User: Which surface of this Streptomyces DUF4873 domain-containing protein does the 63-residue minibinder cover?

Target: MNDDEVYDGPASLTVAGVAQEARVRLAGRIDPIDGKYHWQGTVVAASSPEKLSGGLAVSVTIGSRTAEGRLAEQTPWGSYSITGVGAPPFDQAELD

Starting binder: SPEDAAHEAMLRQFSPKTLRIFLRQTEDYLERAAKDPKADPDAIRAARRHYARIERVLERQNQ

The two are predicted to dock like this:
Amino acid sequence: MNDDEVYDGPASLTVAGVAQEARVRLAGRIDPIDGKYHWQGTVVAASSPEKLSGGLAVSVTIGSRTAEGRLAEQTPWGSYSITGVGAPPFDQAELD
Amino acid sequence: SPEDAAHEAMLRQFSPKTLRIFLRQTEDYLERAAKDPKADPDAIRAARRHYARIERVLERQNQ
């Protein structure tokens, strides 16, 4: 089994109460030192990318799960990095 | 303690299957750290504490 399992698929991103459709690629793991789950990845595509900017707090919803994250600066390729701490919006166990 | 309770509340958001994955990942870290002379003893102690916390949460869910 691969330790670098990834969620790659659709998500809803909500910024300041306004939701949009997106595709995300997310992964995470427990940090054994701080005891918290850390997840990170990219917003690969977004339906309203002009409403995104680095530094924004976002809510990420996949199915019935919603988690809080934060966007980093947009890359030269148009994607955003995103990070979060705590329960992720994807189910780690279902990535198998 | 309040910090411990908050930590356990976070862990309760995960399924038992996922918590077992976390135990394996923490155990893997501890096994590597035991062989690494550069490993920080404070980090090892923290990881053992977190392992025990995950076990406690799992035990409560199985009752």

Model: It covers mostly strands and loops: the target's stretch from R29 to Y37, including hydrophobic I30, P32 and I33, and a neighbouring patch from G86 to A93. All three binder helices take part. Every structure and effect discussed here is computed, and none comes from a measurement.

User: What does F22->L do in the binder's second helix?

Model: It is predicted to be severely damaging. F22 rests against target I30 and Y37, whereas the mutant cannot be placed reliably. Leucine may supply too little surface in this setting, though no contacts are available to confirm that. The starting design remains the running best.

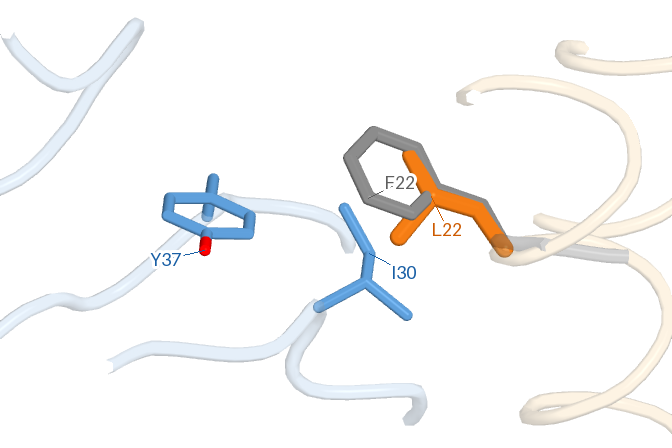
F22->L overlaid on the earlier pose, with the old side chain gray, the new one orange, and target I30 and Y37 blue. In every panel, a dashed line is a polar contact in that particular model; the text counts only contacts that most of the models share.

User: And A46->K, in the third helix?

Model: This swap is predicted to be tolerated, with no real change. Alanine grazes target P32 and I33, and the longer lysine lies against I33. The added contact brings no evident benefit, so A46 stays.

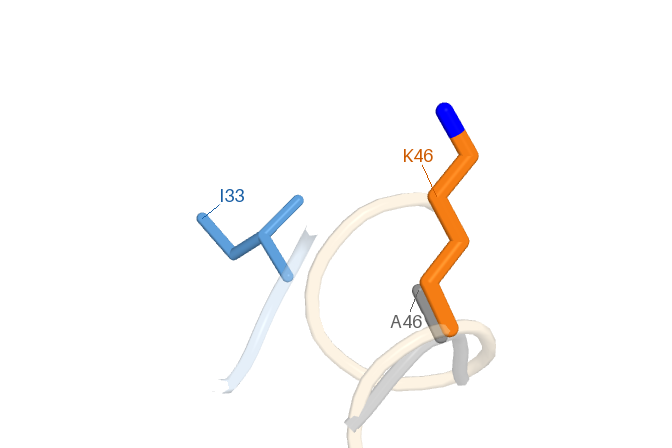
A46->K beside target I33.

User: What about F14->D, in the loop after the first helix?

Model: The prediction is that it is very damaging. F14 nestles against target Y37, A87 and P88, and with aspartate no dependable binding mode emerges. A short, charged side chain probably suits this hydrophobic patch poorly. F14 is kept.

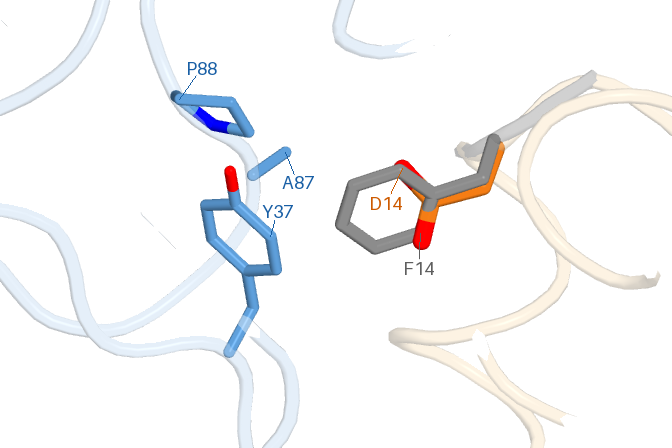
F14->D overlaid on the earlier pose, with target Y37, A87 and P88.

User: How do I21->A and H50->N fare together?

Model: The pair is predicted to be advantageous and becomes the running best. In the third helix, H50 hydrogen-bonds to the backbone of target I33, while N50 bonds to the backbones of both P32 and I33 and still touches G35. A compact amide may fit this loop better. In the second helix, A21 gives up a faint contact with target A93, and binder K17 and T18 also lose contacts there. Neither swap can take sole credit.

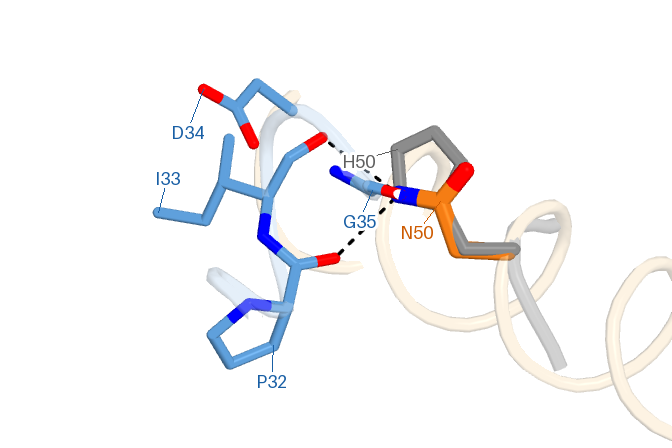
H50->N with target P32, I33, D34 and G35.

User: What comes of H7->N with T26->I?

Model: This mutant is predicted to be advantageous, and both swaps carry forward. In the first helix, H7 hydrogen-bonds to the backbone of target G35, whereas N7 only brushes D34 and K36. In the second helix, either residue at 26 meets target P32. Isoleucine plausibly suits the nonpolar proline ring better, but the two effects cannot be separated.

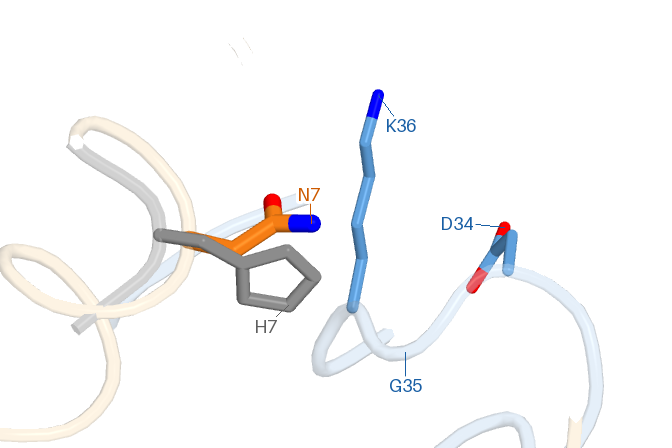
H7->N near target D34, G35 and K36.

User: And N7->Y?

Model: Tyrosine is predicted to be highly damaging, so N7 stays. It replaces asparagine's light contacts with packing and a backbone hydrogen bond at target G35, but binder M10 loses target K36. The bulky ring may gain its contacts at a neighbour's expense.

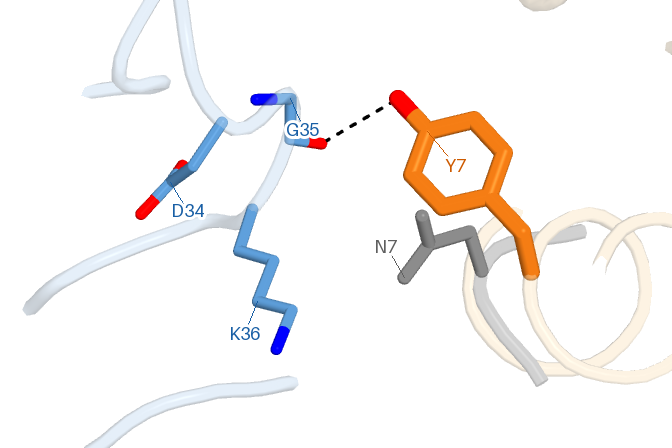
N7->Y near target D34, G35 and K36.

User: What happens with N50->M and A52->D, both in the third helix?

Model: Together they are predicted to be severely damaging, and neither is kept. The mutant has no trustworthy placement. Methionine cannot reproduce N50's hydrogen bonds to the target backbone, which is one likely cause. A52 has no stable target contact, but aspartate there could weaken the helix.

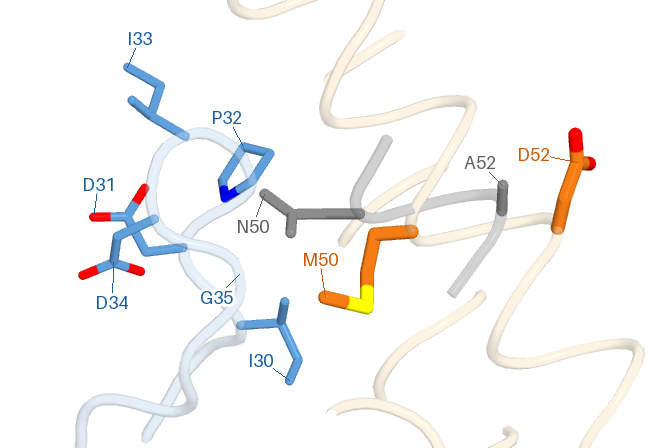
N50->M and A52->D, with the target stretch from I30 to G35.

User: How does F14->Y do?

Model: It is predicted to be very damaging, although it adds only a hydroxyl. In the running best, F14 sits against target Y37 and P88, while the mutant yields no convincing complex. As with aspartate, this patch may not accommodate a polar group. Phenylalanine stays.

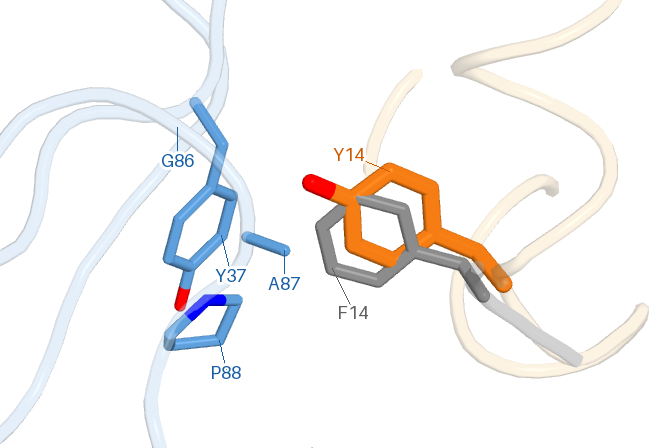
F14->Y with target Y37, G86, A87 and P88.

User: What about N50->L?

Model: A strongly damaging effect is predicted, so N50 remains. Leucine touches target P32 and G35 but forfeits the backbone hydrogen bonds. Binder Q25 and I26 also lose target I30 and P32, respectively, though binder N7 gains a bond to the backbone of target G35. Since leucine is close to asparagine in size, the amide seems to be what matters.

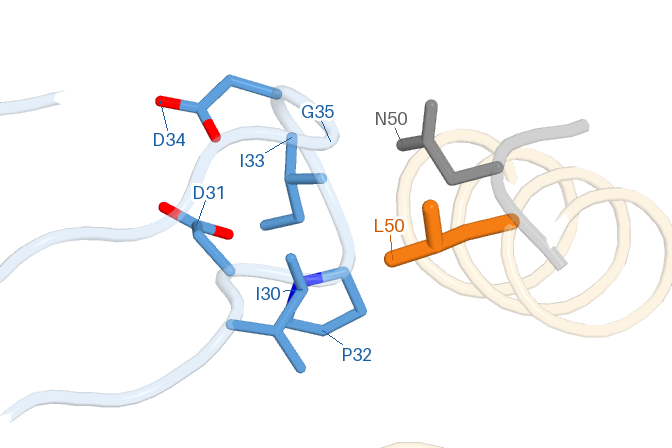
N50->L with the target stretch from I30 to G35.

User: And F14->Y combined with I26->R?

Model: This combination is predicted to be severely damaging and is dropped. It finds no reliable position, whereas in the running best F14 meets target Y37 and P88, and I26 meets target P32. Tyrosine alone is already very damaging, so this says little about arginine.

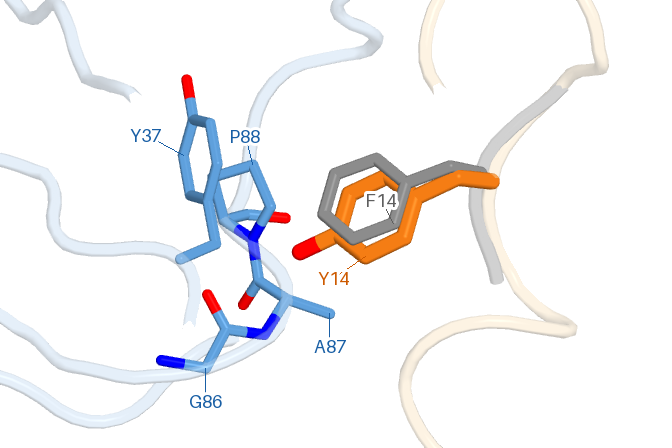
F14->Y overlaid on the earlier pose, with target Y37, G86, A87 and P88.

User: What does F22->L do in the current running best?

Model: Here it is predicted to be advantageous, and it carries forward. Leucine keeps phenylalanine's contacts with target I30 and Y37. Binder N7 gains hydrogen bonds to target K36 and the D34 backbone, and binder M10 reaches target Y37. The same swap is severely damaging in the starting design, so the changes at binder positions 7, 21, 26 and 50 presumably let the interface settle around a smaller residue. Which of them matters is unclear.

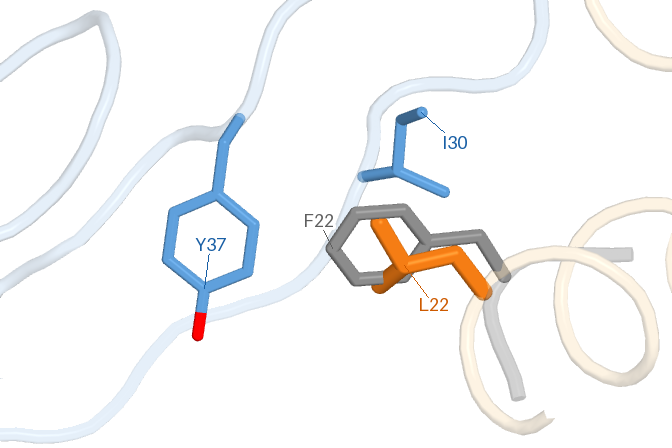
F22->L with target I30 and Y37.

User: How about Q13->E, in the first helix, with N50->W?

Model: The mutant is predicted to be highly damaging, leaving the running best unchanged. Q13 touches target A87 and bonds through its own backbone to target R65, while E13 forms a salt bridge with R65 and a backbone bond with target A93. W50 trades asparagine's bonds for one to the target's G35 backbone, and lies against I30, G35 and K36. The binder shifts, N7 loses its hydrogen bonds, and M10 leaves target K36 for P88. Tryptophan's bulk may drive this, but neither swap is tested alone.

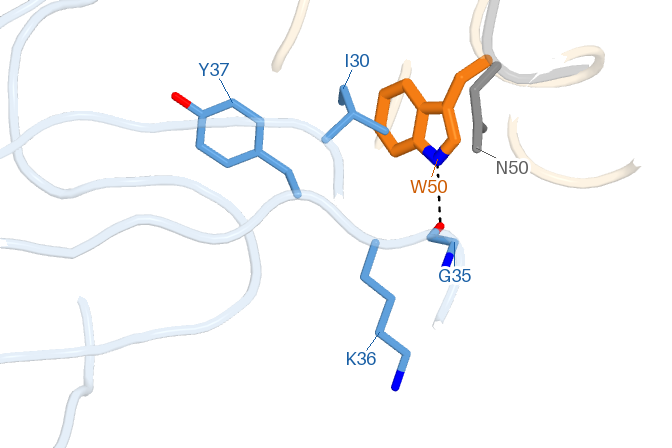
N50->W with target I30, G35, K36 and Y37, the old binder overlaid on the new pose.

User: What does T18->E do in the second helix?

Model: Glutamate is predicted to be advantageous and joins the running best. T18 hydrogen-bonds to target D91 and the A93 backbone. E18 forms a salt bridge with target R65, bonds to the Q92 backbone and lies along D91, Q92 and A93. These gains apparently outweigh the nearby negative charge of D91 and the loss of two contacts, binder M10 with target Y37 and binder Q13 with target R65.

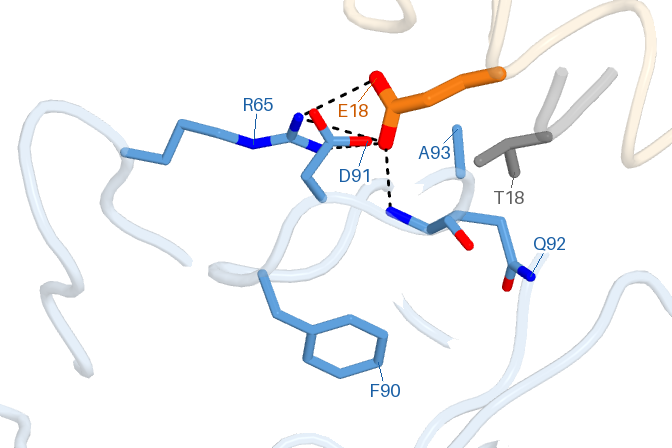
T18->E with target R65, F90, D91, Q92 and A93.

User: And S15->N, in the binder's loop?

Model: It is predicted to be tolerated, with essentially no effect. Serine has no lasting target contact, and asparagine adds a hydrogen bond to target D91. That bond may merely replace one with water. S15 stays.

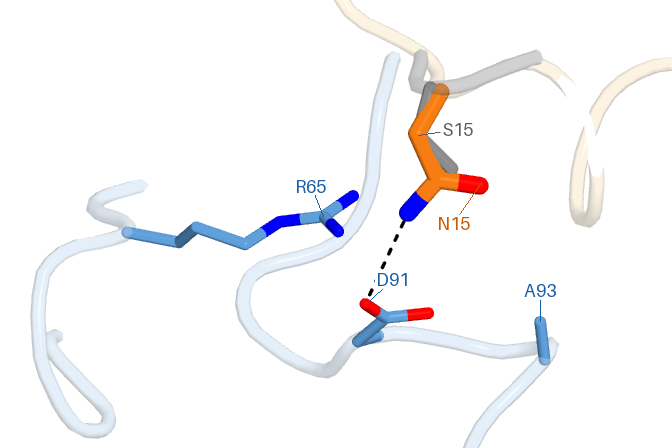
S15->N near target R65, D91 and A93.

User: What follows from L11->A, in the first helix, with L22->V?

Model: These swaps are predicted to be damaging, and both leucines stay. A11 loses a glancing contact with target I30, and V22 keeps target I30 but no longer reaches Y37. Binder M10 and Y29 pick up target Y37 and I33, respectively, apparently without compensating. Valine may be too short, though the alanine could also contribute.

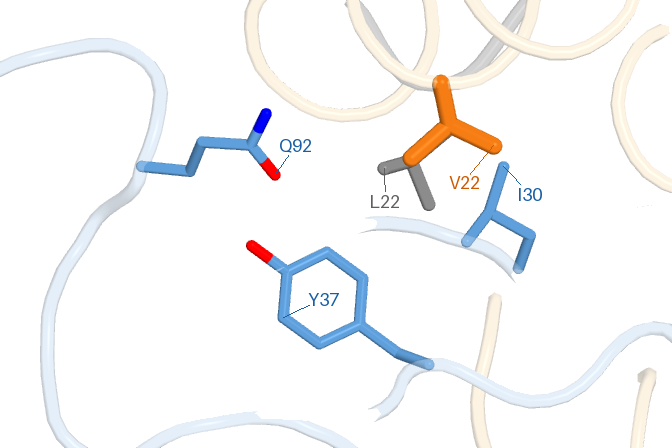
L22->V with target I30, Y37 and Q92.

User: How does A43->D fare in the third helix?

Model: Aspartate is predicted to be tolerated, leaving things about level. Both side chains touch target I33, suggesting a position exposed enough to accept a charge. The running best keeps A43.

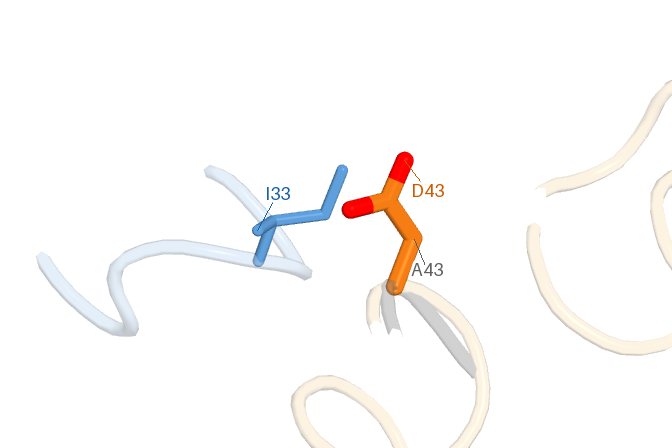
A43->D beside target I33.

User: Which design is best overall?

Model: The one carrying H7->N, T18->E, I21->A, F22->L, T26->I and H50->N. Together these swaps are predicted to be strongly advantageous over the start, and the interface is modelled with confidence.

Its sequence: SPEDAANEAMLRQFSPKELRALLRQIEDYLERAAKDPKADPDAIRAARRNYARIERVLERQNQ

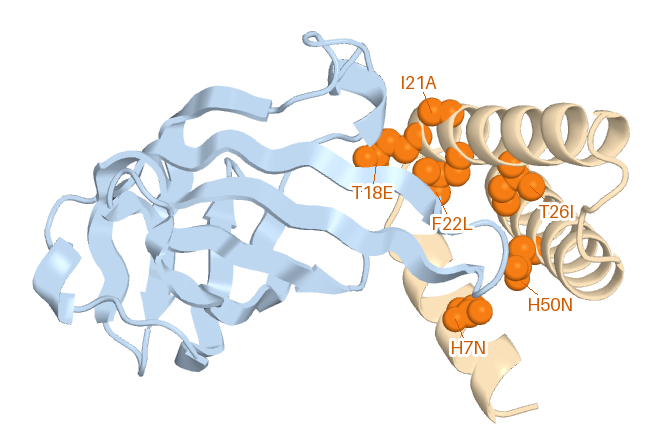
The whole final complex, with the target pale blue, the binder pale orange, and side chains that differ from the start as orange spheres.

User: What does this target want from a binder?

Model: The predictions favor a hydrophobic centre: binder F14 against target Y37, A87 and P88, binder L22 against target I30 and Y37, and binder I26 against target I30 and P32. The choice of leucine over phenylalanine at 22 depends on the surrounding sequence.

Around that centre, they favor well-placed polar groups. Binder N50 offers a small amide to the target's P32 and I33 backbone, binder E18 pairs with target R65, and binder N7 bonds to target D34 and K36.

They argue against aspartate or tyrosine at binder position 14, tyrosine at 7 and hydrophobic replacements at 50, and less clearly against valine at 22. The swaps at 15, 43 and 46 make little predicted difference, even where they add a contact.